Biochemist: The target is bacterial glycine cleavage system H protein: MNKLNFPPDLLYHPEHLWVRRLEDGLALIGVSDFAQDQLGKVVYIDLPQPDDAVEAGREMGAIESAKSVSDLIAPLSGVVVEVNAALDQDPSPLNADPYGQGWIAKIRPSQPEELDALLPVHEYLRRIQ

The starting antibody Fv, with its heavy chain (HC) and light chain (LC) each numbered sequentially, is: VH: DVQLQESGPGLVKPSQSLSLTCSVTGYSITSDYLWNWIRQFPGNKLEWMGYIDYDGSTEYNPSLKNRVSITRDTSKNQFFLKLNSVTAEDTARYYCTRWDRGLDYWGQGTLVTVSA VL: DIVMTQSQKFMSTSVGDRVSITCKASQNVYSNLAWYQQKPGQSPKLLIYSADDRATGVPDRFTGSGSGTDFTLTINNMKSEDLADYFCQQWSGIPWTFGAGTKLELK

A model of the two together, with the target as the first chain:
């Protein structure tokens, strides 16, 4: 199963997260299709909590699969304003629909210039080759 | 119902600039997606020229760098192509398009001829 | 640049046939591939995105397959309205690039 998509309208972090900027200045985040493929079947995600402060490049949670446990790395500094609580009950959208129903958190960026350091798709794909 | 429509001069002289407008109805160009210019040469070859995204960031075909710019007027829901220093090799049908998982909406295209 | 090669410039076919149009990328593009149909005098129309997902309103006789470097657009039960040029396109690298097209003609 090697169907991997990488939408060109997202920004990407080297730790394999995607970021979508929303109209209200929030940032929606999740794991890239590369990340979910490398993890394998996800069995549990340790979500952040609303109002948590997160720092770019530091863990904000964890993802457990049948193969391993990986840190969920924050792609931006800010405050978590919402989480996808449905993933507590069923994390399978992280594998099946990572860019849609597999979204993880909404962050209010505290350092908006960090968005400029995120990668367009062609730079991200160059790094994962 | 989303619609894109190209407009601009159909004849441009060599060494001058080509300027085109894409007028978008049915969707705001600031809401989402990538807003592209594509051209099709005689013989049907398609070339991606670049896009402006919903937040105003641009990406260009490197073969056209230094000649191409894409800008927008969000109050009119329009985006623009400017191609400088044109030659006869820039004669093509120019399309504006939207990217949503693919180039899902295209204008009808406008023929631009570069001739003395 | 990532070169997209459609080795069949022309294909002769008949109504009712199963037709397969190929596209090969010069390097891995993952599943970042779309197919477009262009009829004479018209703009291109999106058929398939993400290698195998049908765009809205596209009949199910159009099927995309492949990943990585080798991709196929298949038309089952070809109809006269399917006579057109077909182009593949990748977005894994800058610039985005198209194949040169395959023209589907009646025998």

Structural biologist: All structures and effects here are computed predictions, so real binding may differ.

Biochemist: Is the first candidate, HC T30F and E59Q with LC W91R, likely to harm binding?

Structural biologist: Yes, it is predicted to be very harmful. LC W91 lies against target P8 and hydrogen-bonds to the target's F6 backbone, while HC T30 and E59 only graze the target. The mutant cannot be placed reliably. I suspect the exchange of an aromatic ring for a charge beside proline, though that mutation isn't isolated.

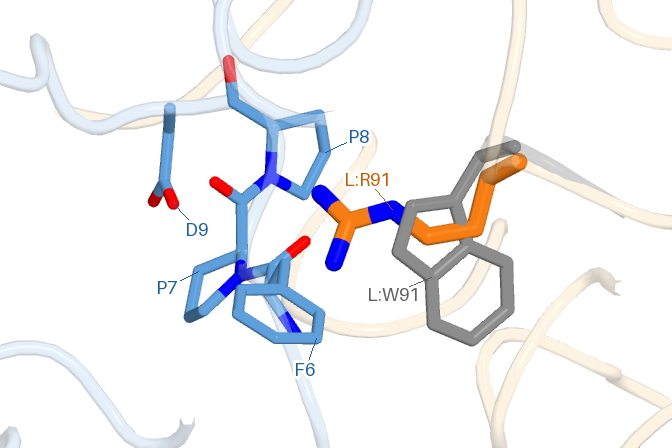
LC W91R overlaid on the earlier pose, with the old side chain gray, the new one orange, and target F6, P7, P8 and D9 blue. The close-ups each come from a single predicted structure, whose polar contacts are dashed; the discussion ignores those that don't recur across predictions.

Biochemist: Do HC S31I, D32F and L34F compromise binding relative to the start?

Structural biologist: Yes, predicted binding suffers badly. Originally, HC S31 hydrogen-bonds to target E23, HC D32 sits near the similarly charged target D9, and HC L34 touches target P8 and D9. Three bulkier hydrophobic residues may fit this largely charged patch poorly, but no dependable pose emerges to confirm it.

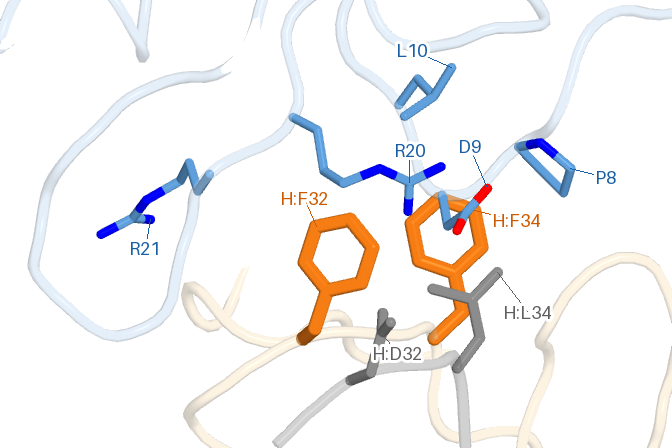
HC D32F and L34F with target P8, D9, R20 and R21.

Biochemist: What do HC Y54E and LC S92Y do to binding?

Structural biologist: They are expected to weaken it greatly, leaving the pose uncertain. HC Y54 normally hydrogen-bonds to the backbone of target R21, and LC S92 brushes target H122 and L125. Glutamate might lose that bond, or the new tyrosine might crowd the target's helix.

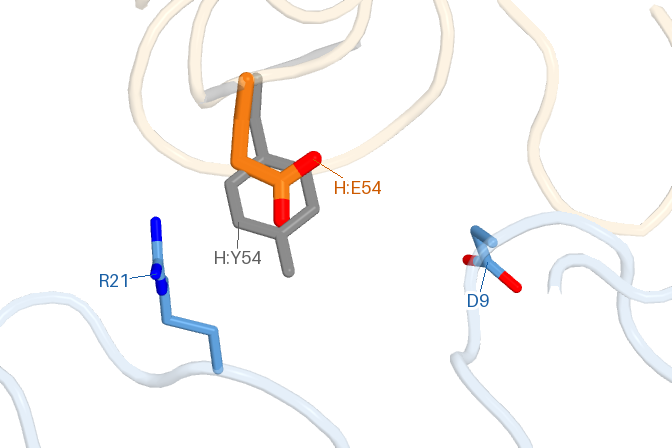
HC Y54E overlaid on the earlier pose, with target D9 and R21.

Biochemist: How would you sort LC S31A with S92A: stronger binder, weaker binder or no change?

Structural biologist: Stronger, by prediction, so this becomes the running best. LC A31 keeps the contact with target K3 and the backbone-to-backbone hydrogen bond with target L4, which needs no hydroxyl. LC A92 still skims the helix, and LC Y30 gains contact with target Q129. Both hydroxyls seem dispensable, though the contacts barely explain the gain.

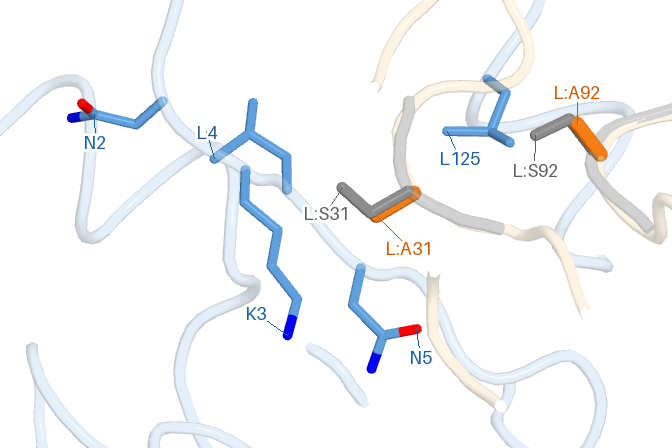
LC S31A and S92A with target K3, L4, N5 and L125.

Biochemist: Are LC Y30L and S50Q likely to hurt binding?

Structural biologist: Yes, severely, according to the prediction. LC Y30 rests against target L4, F6, L125 and Q129, while LC S50 hydrogen-bonds to target N5. Leucine may cover that mostly hydrophobic patch less well, and glutamine may be too long for the bond, but there is no trustworthy mutant pose to inspect.

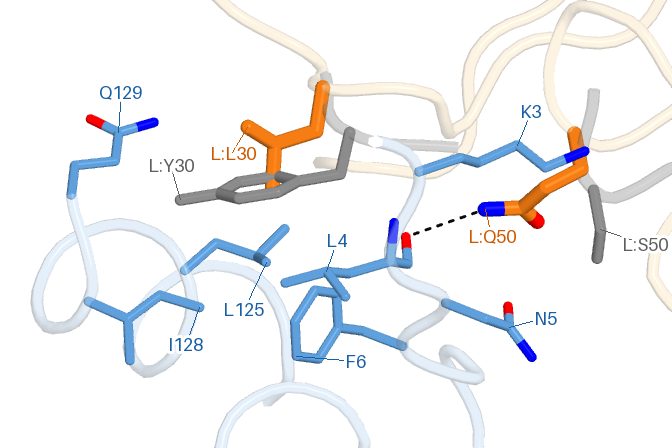
LC Y30L and S50Q with target L4, N5, F6, L125 and Q129.

Biochemist: Does HC D55Y compromise binding relative to the running best?

Structural biologist: No, it's a predicted improvement and is carried forward. The aspartate in CDR-H2 touches target R21 and forms a salt bridge with it. Tyrosine gives up the bridge but keeps the contact. Arginine offers a flat charged group and an aliphatic stem, so a ring may suit it better here than a carboxylate, which is costly to strip of water.

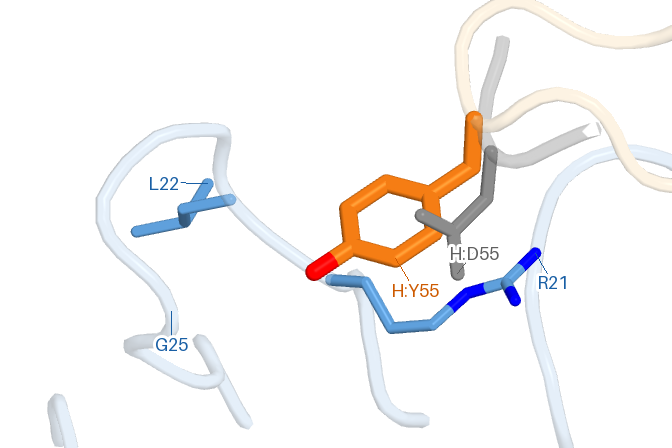
HC D55Y with target R21, L22 and G25.

Biochemist: What happens to binding with HC S31R, D100S and R101N?

Structural biologist: Nothing notable; modelled binding holds steady, and the running best stays. HC position 31 trades a glancing touch on target R20 for contact with target E23, and LC S50 gains a backbone hydrogen bond to target K3. The two CDR-H3 positions make no persistent contact before or after, which may explain their tolerance.

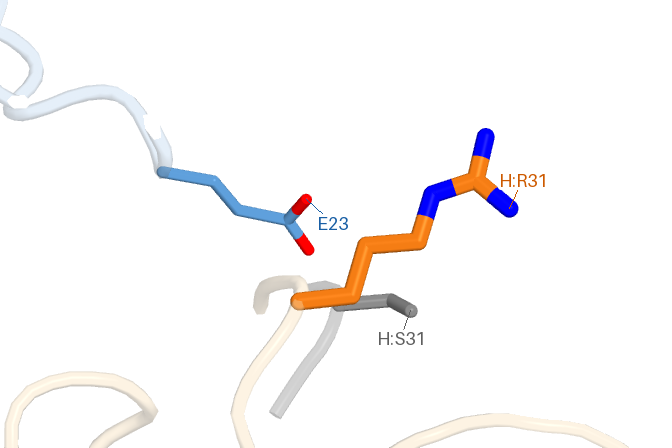
HC S31R with target E23.

Biochemist: Where do HC S57A and R101Y fall: stronger, weaker or unchanged?

Structural biologist: Much weaker, as computed. Alanine removes the hydrogen bond from HC S57 to target R21, while HC Y101 reaches target P7, where the arginine has no lasting contact. Either the lost bond matters or the new ring disturbs the fit; this pair can't distinguish them.

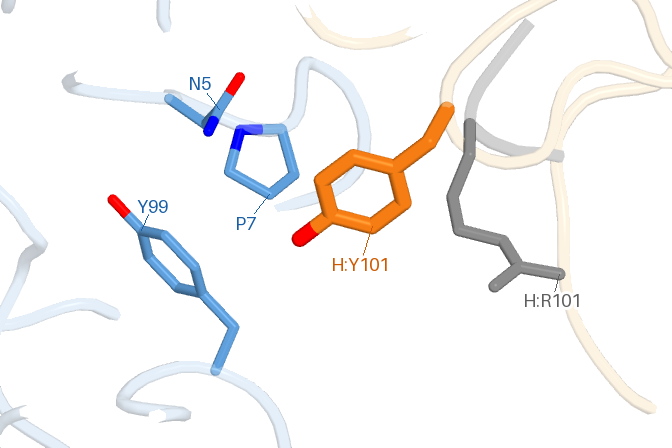
HC R101Y with target N5, P7 and Y99.

Biochemist: Are HC S31R, D32G and Y33G likely to be harmful?

Structural biologist: No, they are predicted to help, and this is the new running best. HC R31 again meets target E23. HC G32 loses a salt bridge to target R20 but removes an acid from beside target D9, although HC D100 now approaches that same residue. HC position 33 has no stable contact either way. Since the earlier candidate containing HC S31R brings no gain, I suspect the glycines contribute, by easing repulsion or letting CDR-H1 relax.

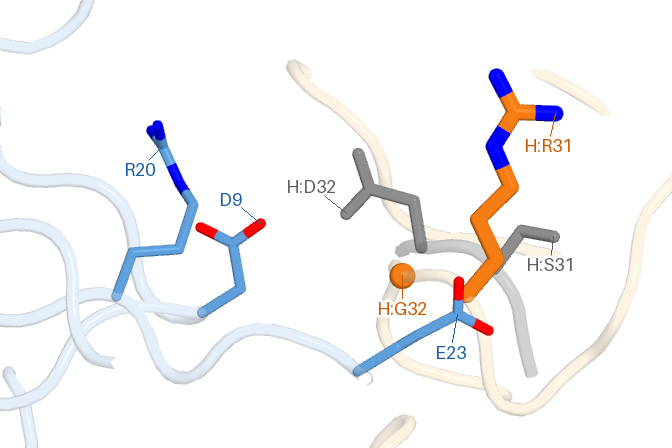
HC S31R and D32G with target D9, R20 and E23.

Biochemist: Do LC Y30S, A31G and N32D compromise binding against that running best?

Structural biologist: Yes, the expected loss is large. LC Y30 spans target L4, F6, L125 and I128, of which serine retains only F6. LC G31 keeps its backbone bond but loses alanine's contacts with target K3 and N5. LC D32 preserves the target F6 interactions and adds a hydrogen bond to target N5. The lost packing plausibly outweighs that addition.

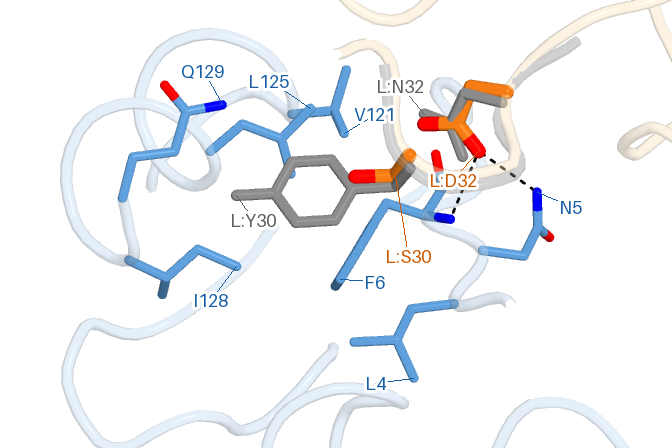
LC N32D and Y30S with target L4, N5, F6, L125 and I128.

Biochemist: What do HC Y54R and LC Y30G do?

Structural biologist: They sharply weaken predicted binding, and no convincing pose remains. Glycine removes the ring covering the hydrophobic patch. Arginine replaces a tyrosine that leans on target R21 and bonds to its backbone, potentially bringing two positive charges together. Either could be responsible.

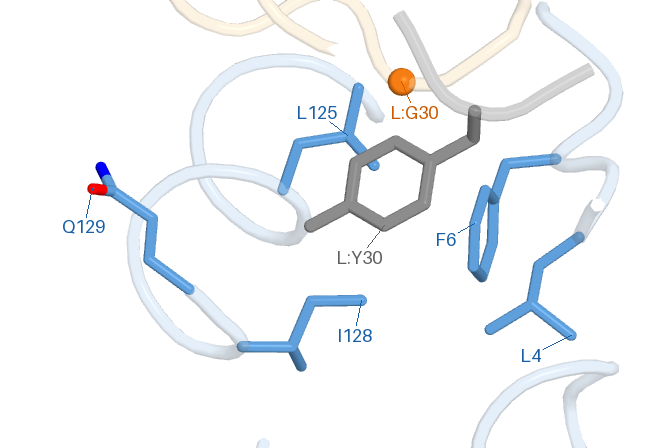
LC Y30G with target L4, F6, L125, I128 and Q129.

Biochemist: Stronger, weaker or no change for HC L34I and Y55E with LC N28Y?

Structural biologist: Weaker, in the prediction. HC I34 keeps leucine's contacts with target P8 and D9, and LC position 28 stays peripheral. HC E55 still touches target R21 but lacks the hydrogen bond that tyrosine now makes to the target's L22 backbone. That fits a preference for tyrosine over an acid there, without proving it.

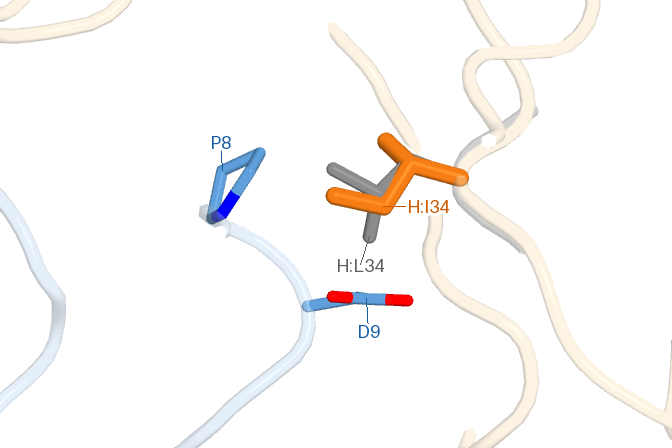
HC L34I with target P8 and D9.

Biochemist: Are HC D53R and W99Q likely to damage binding?

Structural biologist: No, they are predicted to be neutral, and the running best stays. HC R53 gives up aspartate's salt bridge to target R21 and only grazes target P120, while HC Y55 loses its bond to target L22. HC Q99 touches target P8 as tryptophan does. The contacts don't explain why those losses cost so little.

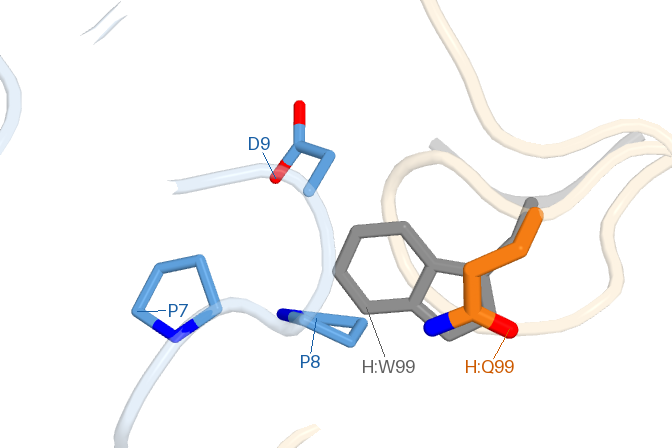
HC W99Q with target P7, P8 and D9.

Biochemist: Do HC L34P and Y54W with LC Y30F compromise binding?

Structural biologist: Yes, modelled binding drops. HC P34 loses target P8 and scarcely reaches target D9. HC W54 spreads over target R21, L22 and E23 but lacks tyrosine's hydrogen bond to the backbone. LC F30 retains the hydrophobic contacts, while LC A31 loses target N5. The HC mutations seem the likelier causes.

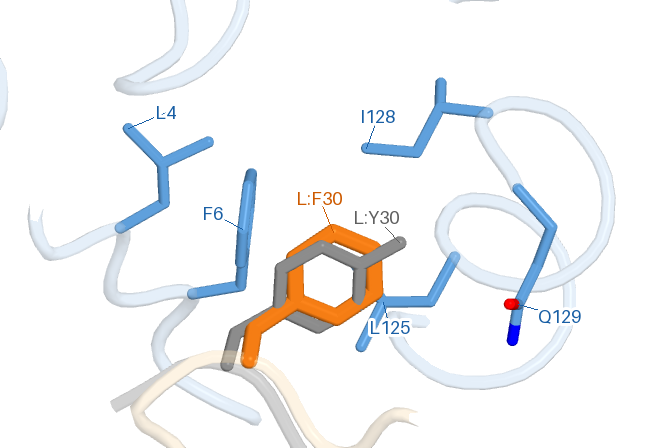
LC Y30F with target L4, F6, L125, I128 and Q129.

Biochemist: Which design is best overall?

Structural biologist: The one combining HC S31R, D32G, Y33G and D55Y with LC S31A and S92A. It has a confidently modelled interface and is predicted to bind far better than the start: VH: DVQLQESGPGLVKPSQSLSLTCSVTGYSITRGGLWNWIRQFPGNKLEWMGYIDYYGSTEYNPSLKNRVSITRDTSKNQFFLKLNSVTAEDTARYYCTRWDRGLDYWGQGTLVTVSA VL: DIVMTQSQKFMSTSVGDRVSITCKASQNVYANLAWYQQKPGQSPKLLIYSADDRATGVPDRFTGSGSGTDFTLTINNMKSEDLADYFCQQWAGIPWTFGAGTKLELK

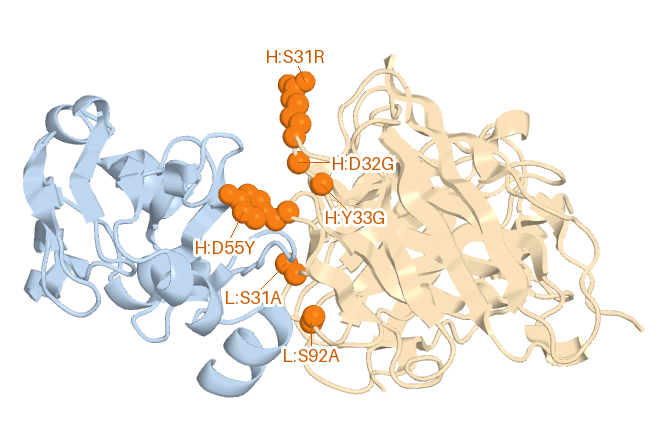
The final complex, with the target pale blue, the binder pale orange and side chains that differ from the start as orange spheres.

Biochemist: So what does this target want from a binder?

Structural biologist: The predictions favor an aromatic ring at LC 30 over target L4, F6, L125 and I128, with LC N32 and W91 hydrogen-bonding to the target's F6 backbone. Target P8 is surrounded by LC W91 and W96 and HC L34 and W99, though the last appears to tolerate glutamine. Beside target R21, they favor tyrosines at HC 54 and 55, with only the latter supported by a lone mutation. Small residues suit LC 31 and 92, as well as HC 32 and 33 alongside HC R31.

They disfavor shrinking LC 30, putting charges at LC 91 or HC 54, placing an acid at HC 55, and loading CDR-H1 with bulky hydrophobic residues. Most of those warnings come from combined mutations, so each position's share remains an inference.